# Designing a Minibinder Against the Tail Fiber Assembly Protein of Escherichia coli

The target is the tail fiber assembly protein from Escherichia coli, and the binder is a 78-residue minibinder built from helices.

Target sequence: MKMMWSPSVGGFFGEDSSHIPEDAVEVDESMWSRMMEGQLEGKIIVNGPDDLPVLEERPGPGPEEYRHQARLELADLRRQGLEHIESMRWRDKAVMNRLGEEEKQEYNAWLDWLDALDSTDISGAPDVVWPVMPVTVVPEHPQKKLPE

Starting binder sequence: SVLDDVDEVRREYRPDGDADEMRQKIERIVEKAYAQGLLSKTERDLNIEFLEKHKDRFTPEKLLAVLKWVEIIILAAQ

The predicted pose of the binder on its target:
């Protein structure tokens, strides 16, 4: 069975596809299988000799990859803060003038933390200094950590 | 659209997420794209077989690579 590799789009197409790019070259199914399995091993597919795909080792994190990781962490921290504020119902209480003085102070501390978070300089990732969360409330143990 | 489904899976991606759930969403995208004529029979069959054959080896990060290959085909058909 034949597959088609397009160097320009960096992708595989079936020989039976009606949308094969003009630059595509024939490869066999075993080539496709080896390339995809190489990605399971953490490698990347690049153009090699004769415009055929080859596997290369993934380079270590560069500055842009570190900044991307920092953006993801910022988004996750922001989500946690917004969820905490929502769970306390502080916005609804504020609108209905039902916040006590301690609740106002807590709400303001979390809003200040969100402002600091959004102002955090991530250009020097991975050396980012995150603002300290006002109160660390750990939800009941969802132990879904990254596989080691 | 199928591309909207691709974007949703990418937005929901988490490194510590449920790989089986993500894999199943990608398989549904592959089947939907095939049903719409965006993937050929070979493309559908190979991607489904690869996802099922290696279901115990995928992490969410590695599933992004499969999603990217499927997206490339869909974009070429659009």
């Amino acid at each position: 069975m034949k597959m088609m590799w397009s160097p320009s789009v960096g992708g595989f197409f079936g020989e039976d596809s009606s949308h094969i790019p003009e630059d595509a070259v024939e490869v066999d199914e075993s080539m496709w299988s080896r390339m995809m399995e190489g990605q399971l091993e953490g490698k990347i597919i690049v153009n090699g000799p004769d415009d055929l795909p080859v596997l290369e080792e993934r380079p270590g994190p560069g500055p842009e990859e570190y900044r991307h990781q920092a953006r993801l962490e910022l988004a996750d921290l922001r989500r946690q803060g917004l969820e905490h504020i929502e769970s306390m119902r502080w916005r609804d209480k504020a609108v209905m003038n039902r916040l006590g003085e301690e609740e106002k102070q807590e709400y303001n501390a979390w809003l200040d933390w969100l402002d600091a978070l959004d102002s955090t300089d991530i250009s020097g990732a991975p050396d980012v200094v995150w603002p300290v969360m006002p109160v660390t409330v750990v939800p009941e143990h969802p132990q879904k950590k990254l596989p080691e | 659209s199928v591309l909207d489904d691709v974007d949703e899976v990418r937005r929901e991606y988490r490194p510590d997420g449920d790989a089986d759930e993500m894999r199943q969403k990608i398989e549904r995208i592959v089947e939907k794209a095939y049903a719409q004529g965006l993937l050929s029979k070979t493309e559908r069959d190979l991607n489904i077989e690869f996802l099922e054959k290696h279901k115990d080896r995928f992490t969410p990060e590695k599933l992004l690579a499969v999603l990217k290959w499927v997206e490339i085909i869909i974009l070429a058909a659009q």

The site poses a mixed chemical problem. Greasy target residues (Met1, Met3, Phe12, Phe13, Trp32, Met36, Leu40) lie among acidic ones (Asp16, Glu29, Glu37, Glu41). A binder must bury the first group without setting its own negative charges against the second. In the starting design, binder helix 3 covers much of this surface, and helix 4 reaches Phe13, Met36 and Gln39.

All structures and binding outcomes here are computed; nothing has been measured. Each variant is compared with the incumbent, the best design so far.

## 1. I73P

If I73P were made in helix 4 of the binder, binding to the target would probably be improved. The variant becomes the incumbent. Ile73 packs on the target's Phe13, and Pro73 still does. Elsewhere, Lys41 gains a backbone hydrogen bond to Asp16, and Val66 reaches Met36. These gains may contribute, but the contact at position 73 itself doesn't explain the result.

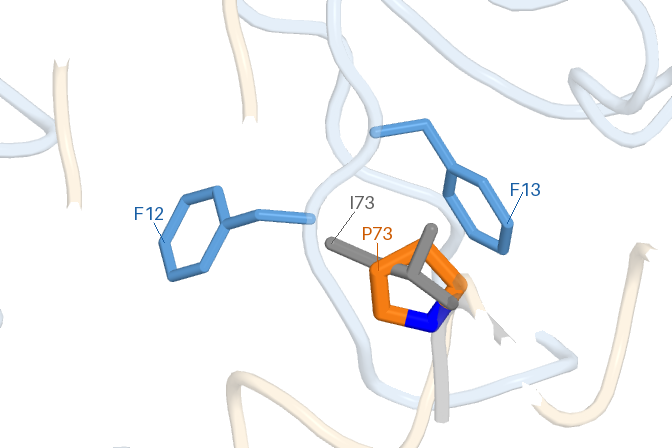
I73P in close-up, with the old side chain in gray, the new one in orange, and the target's Phe12 and Phe13 in blue. Throughout, dashed lines are the polar contacts of just the one model drawn; the text counts only contacts that most of the models share.

## 2. T42Y, K62G, A77H

The predicted interaction between the target and the T42Y, K62G, A77H variant is unaffected, so the incumbent stays. In helix 3, Thr42 hydrogen-bonds to Asp16 through both backbone and side chain. Tyr42 keeps the backbone bond, and its side chain turns to Glu29 and the backbone of Met1. Gly62 loses Lys62's contacts with Leu40, while His77 adds a hydrogen bond to His19. Gains and losses may simply offset one another.

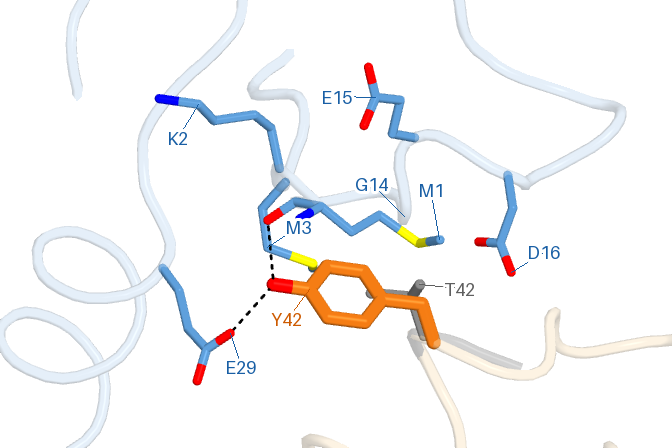
T42Y in close-up, with the target's Met1, Lys2, Met3, Gly14, Glu15, Asp16 and Glu29.

## 3. F50S, F58L, A77S

With F50S, F58L and A77S, the binder is predicted to hold the target less firmly, and the incumbent stays. Phe50, in helix 3, packs on Trp32, Met36, Glu37 and Leu40; Ser50 keeps only a glancing contact with Met36. Leu58 still packs on Leu40, and Ser77 on His19. Serine is probably too small and polar for this greasy patch, though F58L isn't ruled out as a cause.

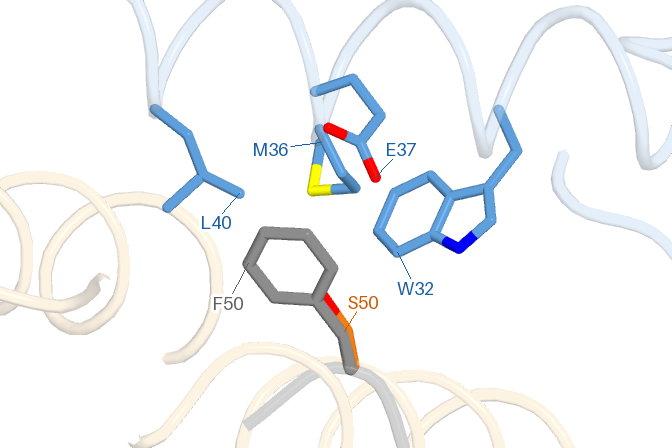
F50S in close-up, with the target's Trp32, Met36, Glu37 and Leu40.

## 4. A77S

Assessed A77S; the binder is predicted to perform like the incumbent, which stays. Residue 77 lies near the end of helix 4, where both Ala77 and Ser77 pack on the target's His19. The change adds one small polar group and leaves the contact in place, which plausibly accounts for the level result. It also makes A77S an unlikely cause of the previous variant's predicted loss.

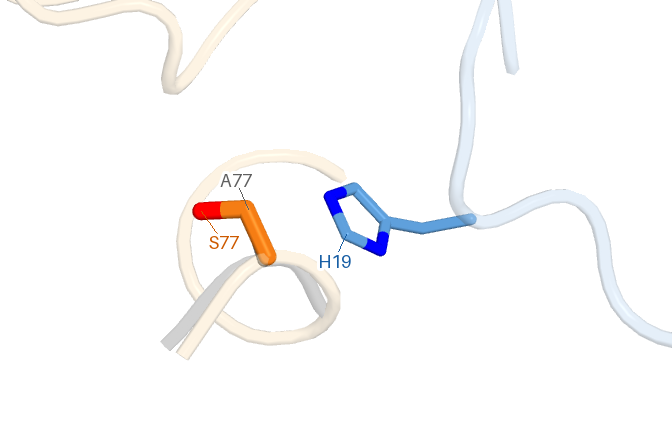
A77S in close-up, with the target's His19.

## 5. K41E

By the model's reckoning, the K41E variant is as good a binder as the incumbent, which is kept. Lys41, at the start of helix 3, hydrogen-bonds to Asp16 through its backbone. Glu41 keeps that bond but brings a negative side chain close to the target's negative Asp16. Repulsion would be expected to hurt; perhaps the retained backbone bond compensates.

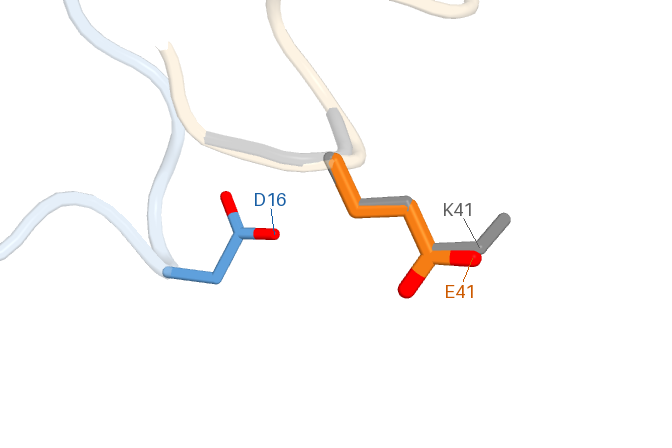
K41E in close-up, with the target's Asp16.

## 6. T42D, E43F, D45L

The model says T42D, E43F and D45L together weaken the interface with the target; the incumbent stays. Asp42 keeps the backbone hydrogen bond to Asp16 but loses the side-chain one and sets like charges together. Phe43 gives up Glu43's hydrogen bond to the backbone of Gly14 and packs on Met3, Phe12 and Phe13. Leu45 still packs on Met1. Charge repulsion at position 42 is a plausible cause, but the three substitutions aren't separated.

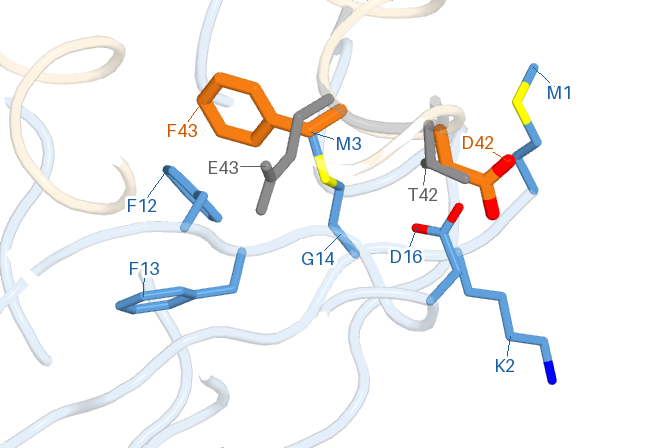
T42D and E43F in close-up, with the target's Met1, Lys2, Met3, Phe12, Phe13, Gly14 and Asp16.

## 7. T42M, A65T, W69F

If T42M, A65T and W69F were made, binding to the target would probably be untouched, and the incumbent stays. Met42 loses the side-chain hydrogen bond to Asp16 but adds packing on Lys2 and Met3. Thr65 packs on Gln39, which Ala65 only grazes. In helix 4, Phe69 loses Trp69's hydrogen bond to Gln39 and its contact with Trp5, yet keeps most of the packing. The conserved aromatic character may explain the tolerance at position 69.

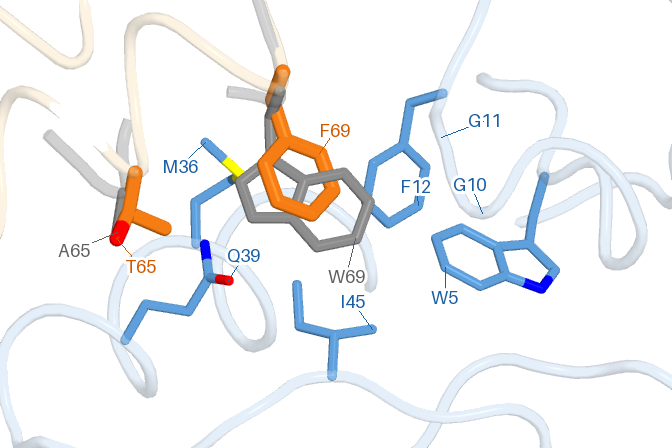
W69F and A65T in close-up, with the target's Trp5, Gly10, Gly11, Phe12, Met36, Gln39 and Ile45.

## 8. E49R, A65P, W69A

The predicted interaction between the target and the E49R, A65P, W69A variant benefits, and this variant becomes the incumbent. In helix 3, Glu49 sits near the target's Glu29, like charge against like; Arg49 forms a salt bridge there instead. Pro65 packs on Gln39. Ala69 gives up most of Trp69's contacts and keeps only Met36. The new charge pairing may help, but the three substitutions arrive together, so none can claim the credit.

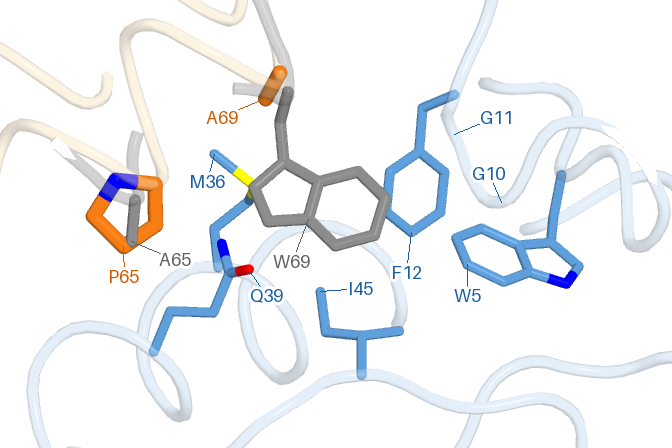
W69A and A65P in close-up, with the target's Trp5, Gly10, Gly11, Phe12, Met36, Gln39 and Ile45.

## 9. T42S, R49K, K62R

With T42S, R49K and K62R, the binder is predicted to hold the target just as firmly; the incumbent stays. Ser42 keeps both hydrogen bonds to Asp16 but no longer packs on Gly14. Lys49 only brushes Glu29, without a steady salt bridge. Arg62 keeps Lys62's contacts with Leu40 and adds Gly42. All three substitutions preserve the side chain's general character, which probably explains the small effect.

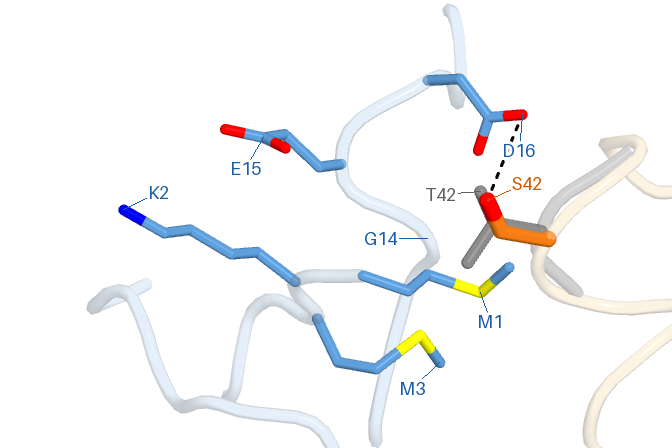
T42S in close-up, with the target's Met1, Lys2, Met3, Gly14, Glu15 and Asp16.

## 10. Q24E, S40T, H54N

Assessed Q24E, S40T and H54N; the binder is predicted to perform like the incumbent, which stays. Residue 24 has no steady target contact either way. Thr40, in the loop before helix 3, keeps Ser40's hydrogen bond to Asp16 and its packing on Asp16 and Ser17, as expected when one small hydroxyl residue replaces another. Asn54 loses His54's hydrogen bond to Glu37 but still packs on Leu40.

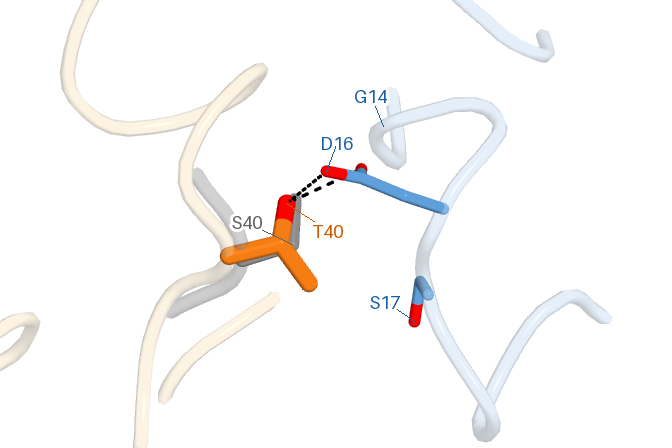
S40T in close-up, with the target's Gly14, Asp16 and Ser17.

## 11. R49K

By the model's reckoning, the R49K variant is as good a binder as the incumbent, which is kept. Arg49 and Lys49 each form a salt bridge with the target's Glu29. Both side chains are long and positively charged, so the level result makes chemical sense.

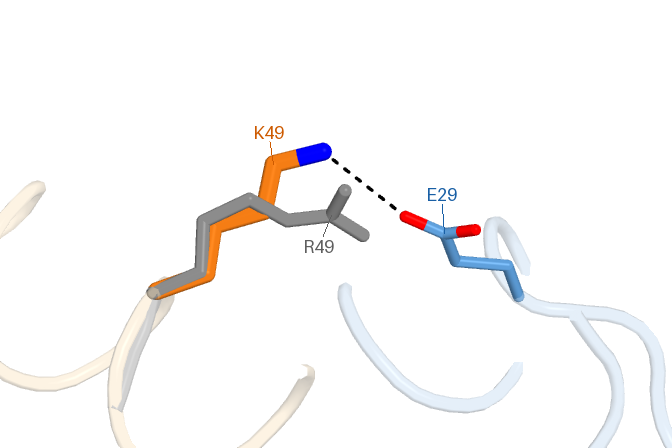
R49K beside the target's Glu29, with the old binder laid onto the new pose.

## 12. A77M

The model says A77M leaves the interface with the target intact, and the incumbent stays. Met77 is much larger than Ala77, yet its only listed target contact is the same one, with His19. The extra bulk seems to find no additional partner, which may be why nothing is gained.

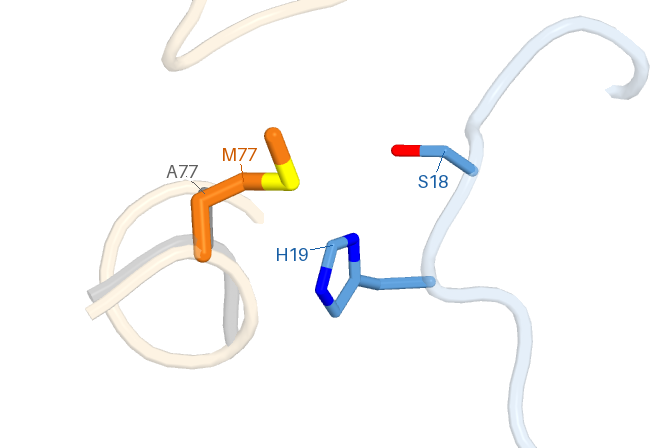
A77M in close-up, with the target's Ser18 and His19.

## 13. D45I, R49E, A77F

If D45I, R49E and A77F were made, binding to the target would probably be untouched; the incumbent stays. Ile45 packs on Met1 as Asp45 does, and Phe77 stays on His19. Glu49 replaces the salt bridge to Glu29 with a like-charge approach. A penalty would be expected there, so the contacts don't fully explain the level result. Either the charge pairing matters little, or the other substitutions mask its loss.

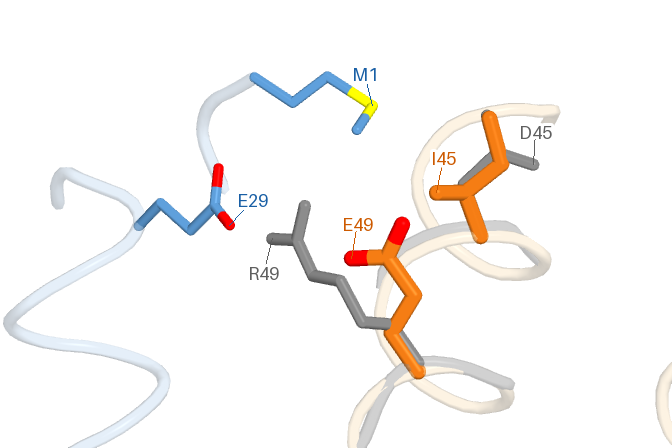
R49E and D45I in close-up, with the target's Met1 and Glu29.

## 14. R57W

The predicted interaction between the target and the R57W variant is unaffected, and the incumbent stays. Arg57, near the end of helix 3, makes only marginal contact with Leu40 and Glu41, and Trp57 makes no steady contact at all. With so little to lose, a neutral outcome is unsurprising.

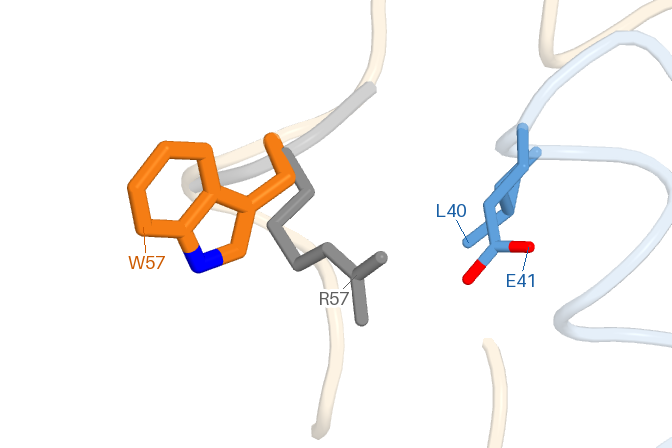
R57W in close-up, with the target's Leu40 and Glu41.

## 15. S40D, F58L, P73E

With S40D, F58L and P73E, the binder is predicted to hold the target far less firmly; the incumbent stays. Asp40 hydrogen-bonds to the backbone of Asp16 and Ser17 but places its negative charge near Asp16's. The backbone hydrogen bonds from Lys41 and Thr42 to Asp16 disappear. Glu73 retains only slight contact with Phe12 and Phe13, while Leu58 still packs on Leu40. Added negative charge is a likely contributor, though the shares can't be divided.

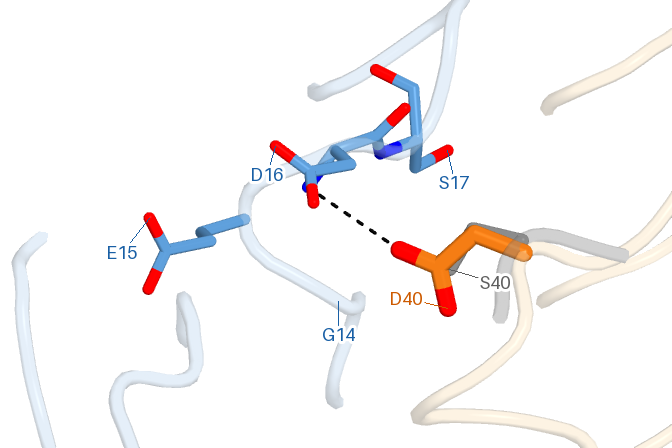
S40D in close-up, with the target's Gly14, Glu15, Asp16 and Ser17.

## 16. E21A, N47Y, F50H

Assessed E21A, N47Y and F50H; the binder is predicted to perform like the incumbent, which stays. Residue 21 has no steady target contact. Tyr47 packs on Met3, Trp32 and Met36, which Asn47 only skims. His50 keeps Phe50's packing on Trp32 and Met36 but loses Glu37 and Leu40. An aromatic ring at position 50 may be enough, perhaps with Tyr47's help.

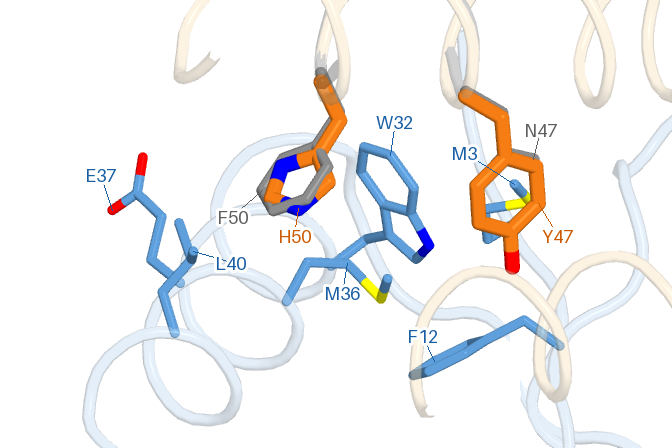
F50H and N47Y in close-up, with the target's Met3, Phe12, Trp32, Met36, Glu37 and Leu40.

## 17. E43R, L46R, K62Y

By the model's reckoning, the E43R, L46R, K62Y variant is a far weaker binder than the incumbent, which is kept. Glu43 packs on Phe13 and Gly14 and hydrogen-bonds to Gly14's backbone; Leu46 packs on Met1, Met3, Glu29 and Trp32; Lys62 sits on Leu40. The model can't place the variant reliably, so its new contacts are unknown. Putting a charged arginine where Leu46 meets greasy residues is a plausible cause, but not an isolated one.

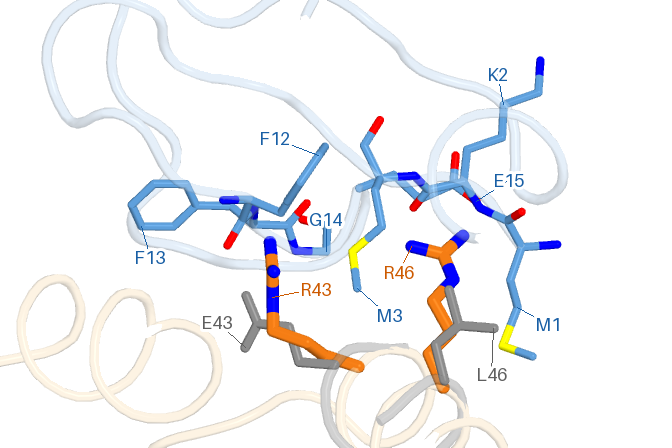
L46R and E43R laid onto the earlier design's pose, with the target's Met1, Lys2, Met3, Phe12, Phe13, Gly14 and Glu15.

## 18. A69V

The model says A69V leaves the interface with the target intact, and the incumbent stays. Ala69 and Val69 both pack on Met36, and Val66 now touches it too. Valine is only modestly larger and equally nonpolar, which fits a level result.

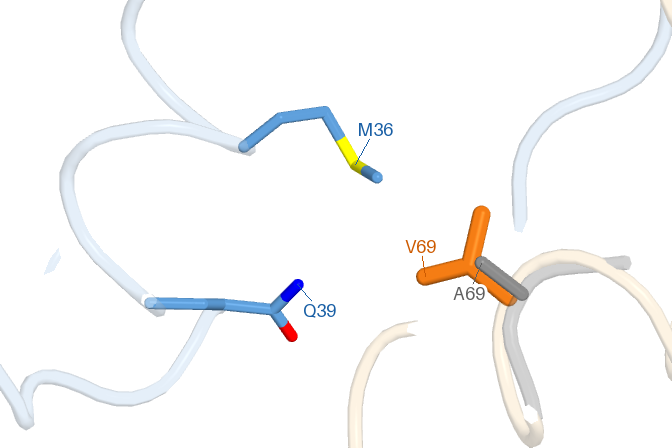
A69V in close-up, with the target's Met36 and Gln39.

## 19. K41F

If K41F were made, binding to the target would probably be untouched, and the incumbent stays. Phe41 keeps the backbone hydrogen bond to Asp16 and adds packing on Met1. That the side chain can change so much suggests the backbone bond is the steadier feature here.

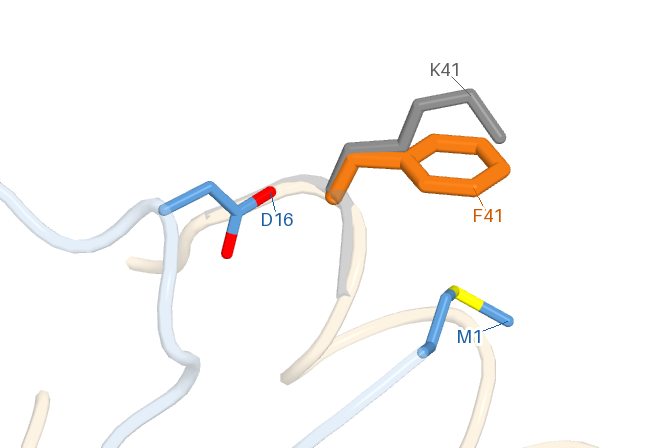
K41F in close-up, with the target's Met1 and Asp16.

## The overall best design

The best design is the variant from section 8, carrying I73P, E49R, A65P and W69A. It is predicted to bind far better than the starting design, and its modelled interface is confident.

Final binder sequence: SVLDDVDEVRREYRPDGDADEMRQKIERIVEKAYAQGLLSKTERDLNIRFLEKHKDRFTPEKLLPVLKAVEIPILAAQ

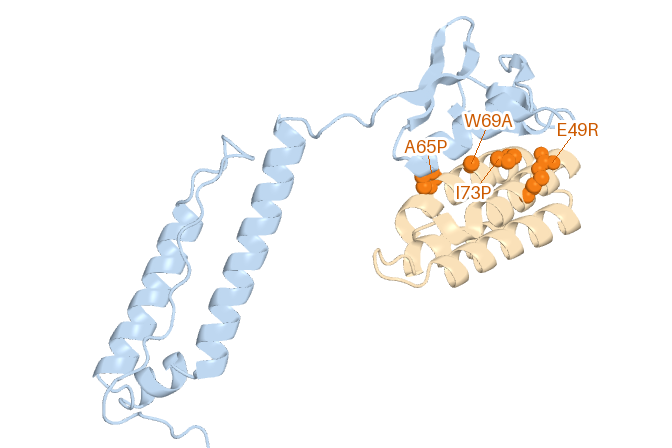
The whole final complex, with the target in pale blue, the binder in pale orange, and the side chains that differ from the start as orange spheres.

## What this target wants from a binder

The predictions favor a helix 3 that is greasy at its center. Position 50 appears to want an aromatic side chain against Trp32 and Met36: histidine is tolerated in company, while serine appears in a weaker variant. Position 46 suits leucine among Met1, Met3 and Trp32; arginine there belongs to a far weaker combination.

Around Asp16, the predictions favor small hydroxyl residues at position 40. Position 42 accepts threonine, serine, tyrosine or methionine, but aspartate is suspect. Negative charge is best avoided at both positions, though K41E shows that it isn't always costly. Glu43, bonded to the backbone of Gly14, is worth keeping, since both combinations that replace it are predicted to be weaker.

At position 49, a positive charge pairs sensibly with Glu29, but R49E's level result in company leaves its value uncertain. In helix 4, proline at 73 is favored over isoleucine, and glutamate there is doubtful. Position 69 does not need a large aromatic: alanine and valine serve equally well in the best design. Positions 57 and 77 tolerate wide variation and offer little leverage.